Student: The target is a TolC family protein from Flavobacteriaceae, possibly a single domain: MLLKITAIKKLNLELAERIEHKNQVKFFEGISSSFDLRQAQTQLYSAQQEYLQAMLDIINKKAELDAILSTLNN

The starting binder is a nanobody, numbered sequentially along its chain: QVQLVESGGGLVQAGGSLRLSCAASGIILGLYQMAWYRQDPGKQRALVARILISGKTYYDDSVKGRFTISRDNAKNTVHLQMNSLKPEDTAVYYCNAAEGGPSSEYWGQGTQVTVSS

Where do they meet?

Tutor: On a helical surface, where the target's charged E17, R18 and E20 and polar H21 and Q24 accompany hydrophobic L13, L44, Y45 and L52. The binder's CDR2 makes most of the starting contacts, while its framework Y37 hydrogen-bonds to target Q24. All structures and outcomes here are computed, and no experiment backs them.

Student: What does the first round's swap, Y58F in CDR2, do?

Tutor: It is predicted to destabilize the complex. Binder Y58 rests against target H21, and without its hydroxyl no reliable pose emerges. That contact alone doesn't explain the loss. The starting design remains the incumbent, our best so far.

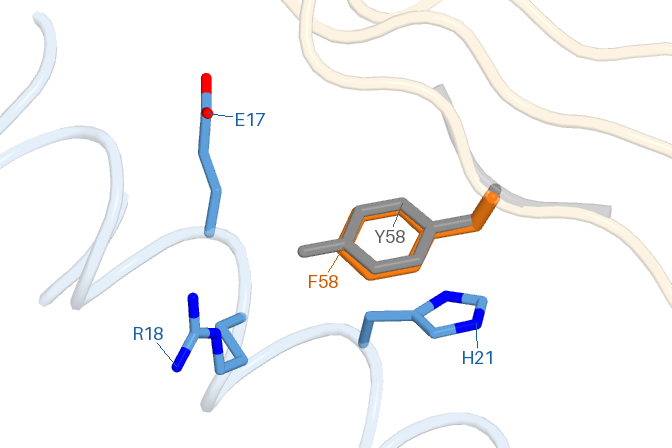
Y58F beside target E17, R18 and H21, with old side chains gray, new ones orange and target residues blue. Throughout, dashed lines are the polar contacts of just the one model drawn; the discussion ignores those that don't recur across predictions.

Student: What about L52M and K56L in CDR2, with G100V in CDR3?

Tutor: Together they are predicted to stabilize the complex, and all three carry forward. Binder M52 lies against target E17, as leucine did. K56 only grazed E17, whereas L56 packs against target E14 and R18. Binder V100 turns glycine's glancing contacts into packing on target Q41, L44 and Y45. Added nonpolar contact plausibly helps, though no swap can take sole credit.

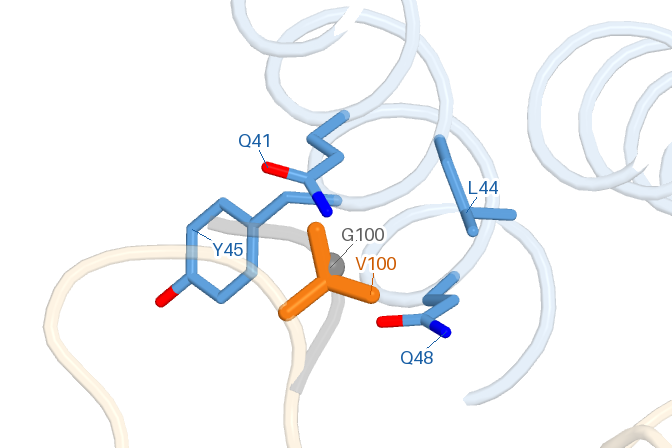
G100V with target Q41, L44, Y45 and Q48.

Student: And Q33I in CDR1 together with Y58F?

Tutor: The prediction is a more stable complex, so both join the incumbent. Binder I33 skims target L44 and Q48, giving up glutamine's faint contact with E20. The ring at binder position 58 lies against target R18 and H21 before and after. Since Y58F alone fared worse earlier, either its effect depends on the surrounding residues or Q33I outweighs it.

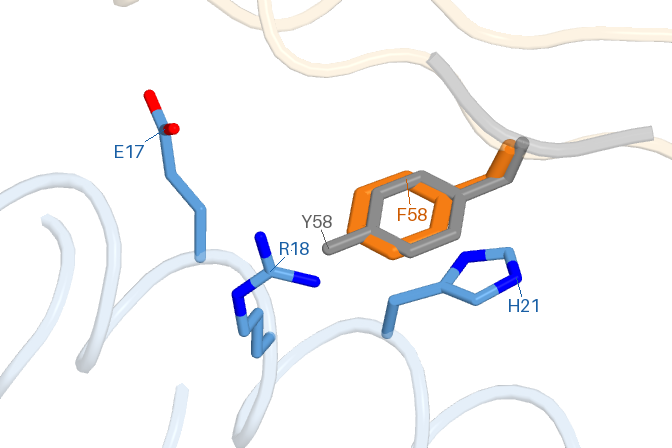
Y58F with target E17, R18 and H21.

Student: How does G30I in CDR1 fare?

Tutor: Predicted stability is essentially unchanged, and the swap is dropped. Neither residue keeps steady contact with the target, so the added hydrophobic bulk seems to have nothing to bury against.

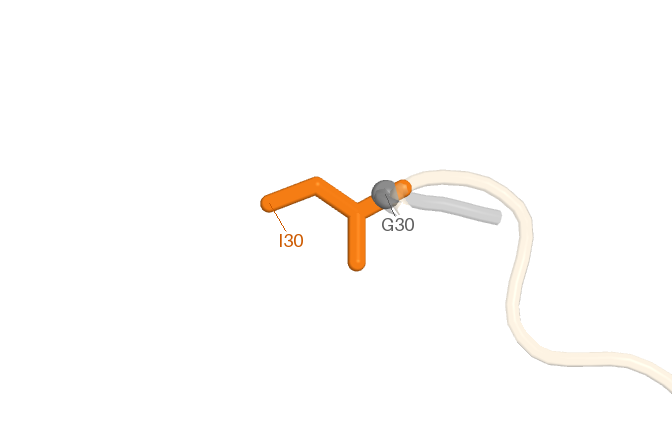
G30I, with no target residue near enough to draw.

Student: Suppose we combine I53W in CDR2 with G101D in CDR3?

Tutor: That pair is predicted to destabilize the complex severely, and the incumbent stays. Binder I53 packs on target Q48 and hydrogen-bonds through its backbone to E17, while G101 brushes target R38 and Q41. The variant has no dependable pose. Tryptophan may be too bulky, or aspartate may be unwelcome, but their effects can't be separated.

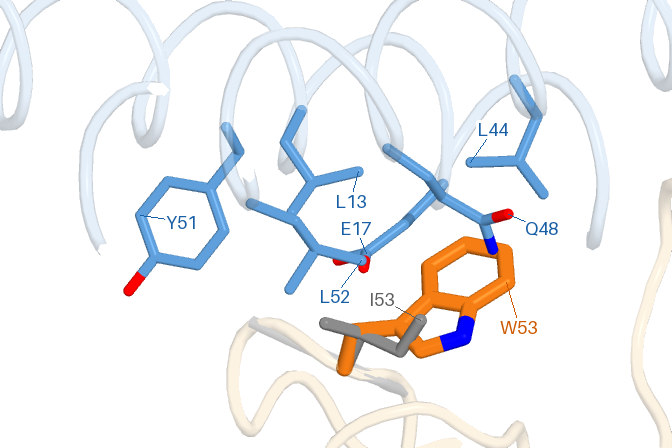
I53W overlaid on the earlier pose, with target L13, E17, L44, Q48, Y51 and L52.

Student: What happens with L31N in CDR1, plus the reversions M52L and F58Y?

Tutor: Predicted stability falls sharply, so none is kept. The incumbent's L31 sits against target L52, its M52 against E17, and its F58 against R18 and H21. The variant's placement is uncertain. Polar asparagine would suit a leucine partner poorly, though the reversions may also contribute.

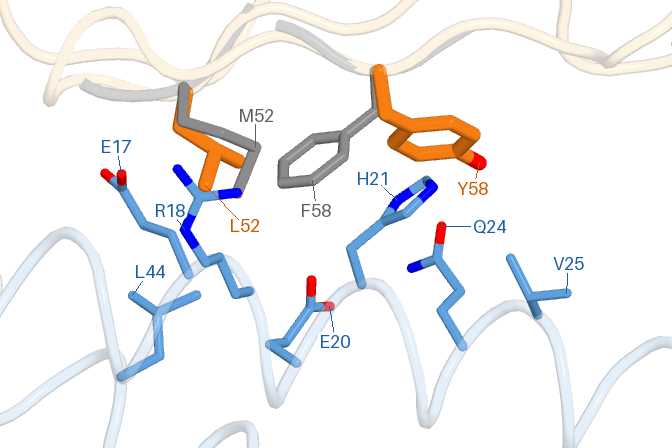
F58Y and M52L overlaid on the earlier pose, with target E17, R18, E20, H21, Q24, V25 and L44.

Student: And G30I and F58Y, with P102A in CDR3?

Tutor: They are predicted to destabilize the complex and are set aside. Binder I30 still finds no steady partner, and Y58 keeps target H21 but loses R18. Binder A102 brushes target Q41 where proline brushed R38. As G30I alone was neutral, the lost ring contact or a more flexible loop seems the likelier cause.

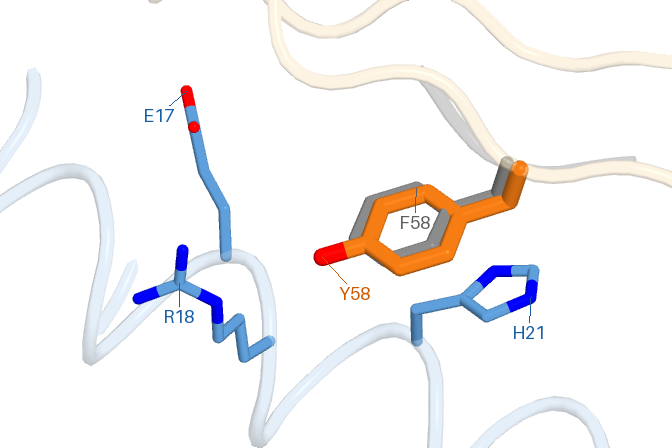
F58Y with target E17, R18 and H21.

Student: What comes of I33V, F58L and P102R?

Tutor: A large predicted destabilization, leaving the incumbent in place. Binder V33 loses its light contact with target L44, L58 holds H21 but not R18, and R102 has no consistent partner. A flat ring may cover R18 and H21 better than leucine does, but all three swaps shed contact.

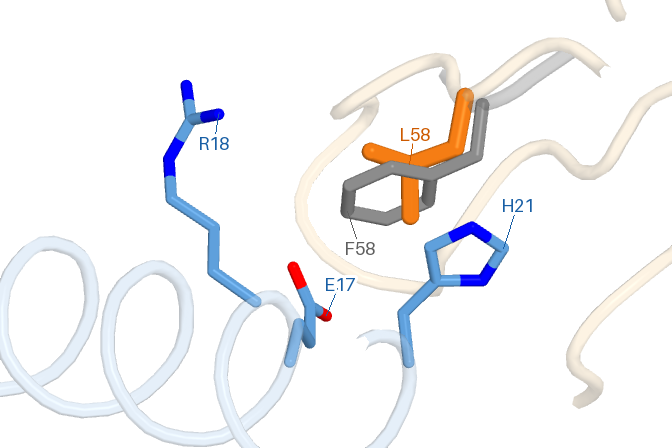
F58L with target E17, R18 and H21.

Student: How about L31Q with R50L in CDR2?

Tutor: The complex is predicted to be far less stable, and neither swap stays. No trustworthy pose remains. Binder R50 forms a salt bridge with target E20 and a hydrogen bond to H21, and leucine's side chain can make neither. Meanwhile, glutamine puts a polar group where binder L31 met target L52. Either could be costly.

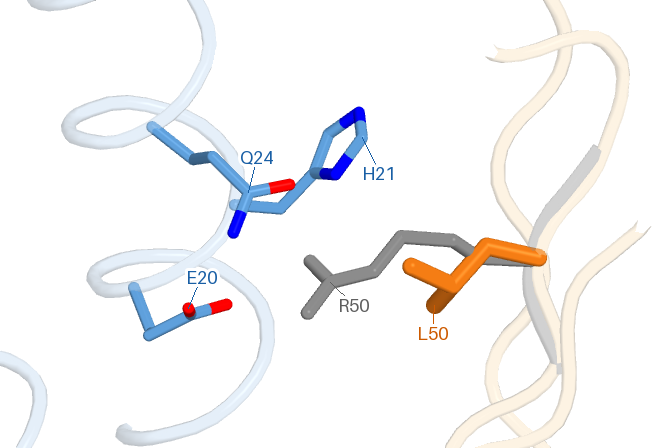
R50L overlaid on the earlier pose, with target E20, H21 and Q24.

Student: What do I53G and G101L do together?

Tutor: They leave predicted stability about level, so the incumbent holds. Binder G53 loses the packing on target Q48 but keeps the hydrogen bond to E17, which uses only backbone. Binder L101 gains packing on target Y45. The gain may offset the loss, or both may be minor.

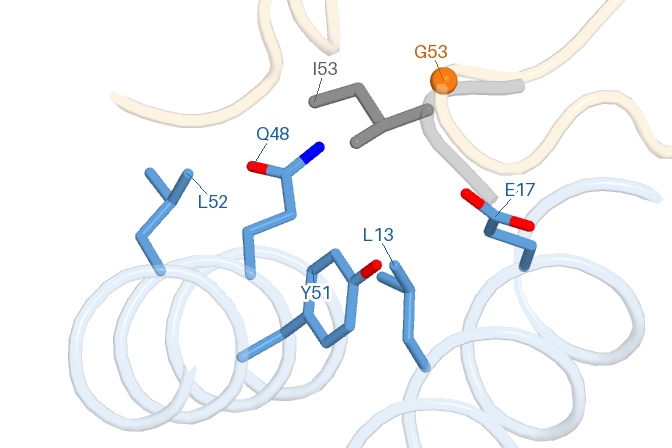
I53G with target L13, E17, Q48, Y51 and L52.

Student: And S54R in CDR2 by itself?

Tutor: It is predicted to destabilize the complex greatly and is discarded. Binder S54 nestles against target L13 and hydrogen-bonds to E17 through both backbone and side chain. With arginine, no convincing pose appears. Although its charge complements glutamate, it probably cannot fit where the small hydroxyl does.

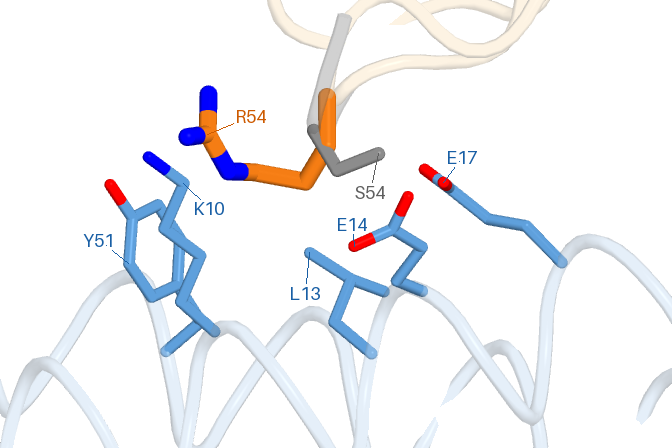
S54R with target K10, L13, E14, E17 and Y51.

Student: What about L31V?

Tutor: It makes no appreciable difference to predicted stability and isn't adopted. Binder V31 packs against target L52 just as leucine does, suggesting that a smaller hydrophobic side chain suffices.

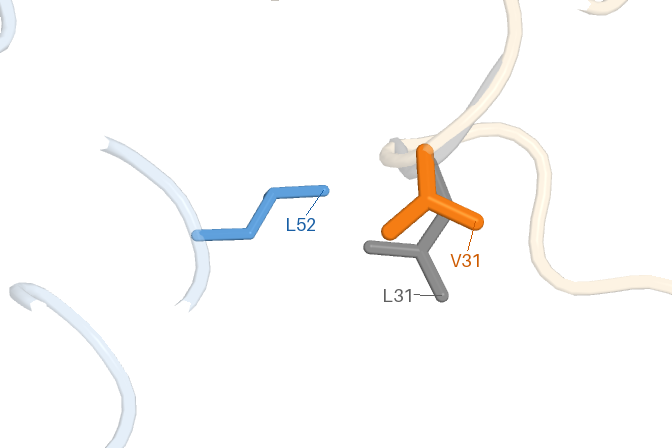
L31V with target L52.

Student: Then L31I, S54D and F58L?

Tutor: This combination is predicted to destabilize the complex heavily, and we keep the incumbent. With no reliable pose, the contacts with target L52, L13, E17, R18 and H21 are all in doubt. Isoleucine seems mild, given valine's result. Aspartate, however, would bring negative charge beside target E17, and F58L again removes the ring.

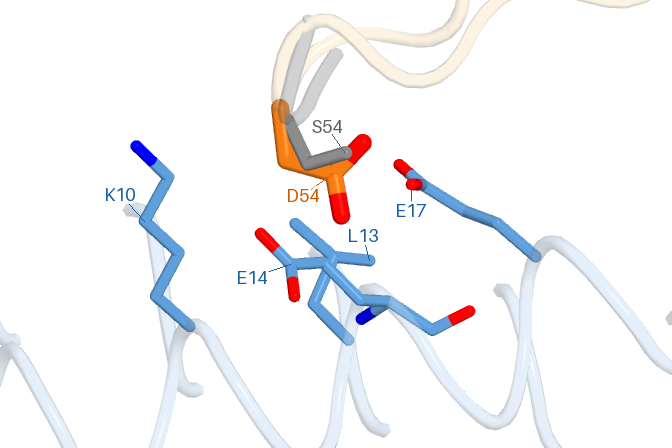
S54D overlaid on the earlier pose, with target K10, L13, E14 and E17.

Student: Where do I33G, S54Y and P102Y lead?

Tutor: To a much less stable predicted complex, so none carries forward. The pose is again unresolved. Binder I33 and P102 touched the target only lightly, at L44, Q48 and R38, though they may shape their loops. Tyrosine could crowd serine's place beside target L13 and E17, consistent with the arginine result, but it isn't tested alone.

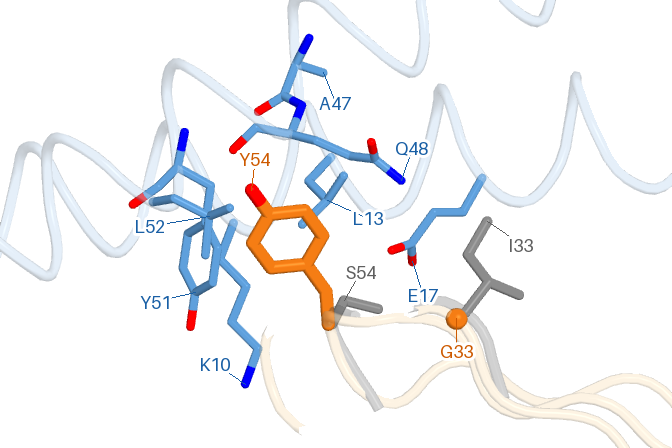
S54Y and I33G overlaid on the earlier pose, with target K10, L13, E17, A47, Q48, Y51 and L52.

Student: And R50K, L56H and V100H?

Tutor: Strong destabilization is predicted, and the incumbent stands. Binder K50 keeps the charge yet merely grazes target E20, H21 and Q24, suggesting that arginine's reach and hydrogen-bonding geometry matter. Binder H56 retains target R18 but loses E14, and H100 only skims Y45 and Q48. Binder I53 gains packing on target L13, apparently too little to compensate.

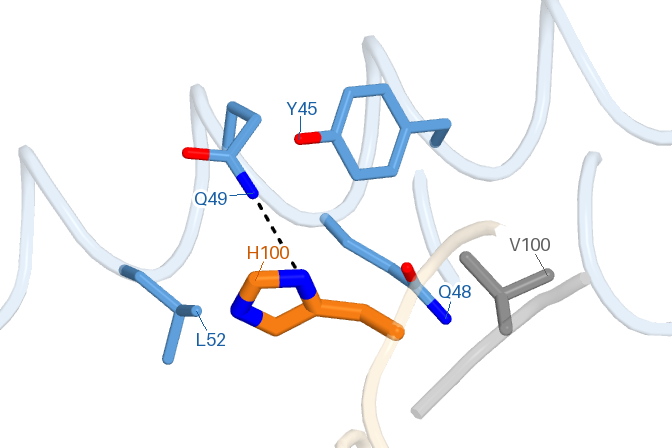
V100H with target Y45, Q48, Q49 and L52, the old binder overlaid on the new pose.

Student: What does G101K do?

Tutor: It is predicted to stabilize the complex and enters the incumbent. Where glycine brushed target R38 and Q41, binder K101 packs on Y45, and binder R50 adds contact with target Q24. Lysine's long chain and positive charge can both suit an aromatic ring. Leucine also reached Y45, but came paired with I53G, so the importance of charge is unsettled.

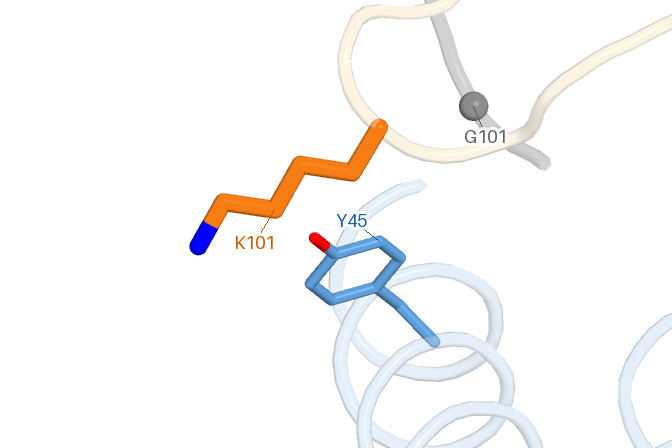
G101K with target Y45, the old binder overlaid on the new pose.

Student: Which design is best overall?

Tutor: This one, carrying Q33I, L52M, K56L, Y58F, G100V and G101K. It is predicted to form a far more stable complex than the start, with a confidently modelled interface: QVQLVESGGGLVQAGGSLRLSCAASGIILGLYIMAWYRQDPGKQRALVARIMISGLTFYDDSVKGRFTISRDNAKNTVHLQMNSLKPEDTAVYYCNAAEVKPSSEYWGQGTQVTVSS

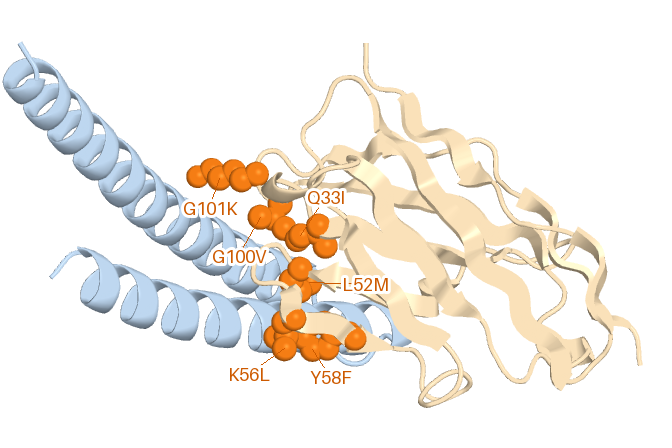
The final complex, with the target pale blue, the binder pale orange and side chains that differ from the start as orange spheres.

Student: So what does this target want from a binder?

Tutor: The predictions favor a polar anchor in CDR2 surrounded by packing. Binder position 50 suits arginine, pairing with target E20 and H21, and 54 suits serine, which joins the backbone of 53 in holding target E17. Around them, the favored binder has M52 against E17, L56 against R18, and F58 across R18 and H21, though these arrived in groups. It also offers leucine or valine at 31 for target L52, valine at 100 for Q41, L44 and Y45, and lysine at 101 for Y45.

The clearest thing to avoid is arginine at binder position 54. Combined swaps also argue against other bulky or acidic residues there, replacing R50, polar residues at 31, tryptophan at 53, and losing the ring at 58. Extra bulk at 30, away from the target, brings no predicted benefit.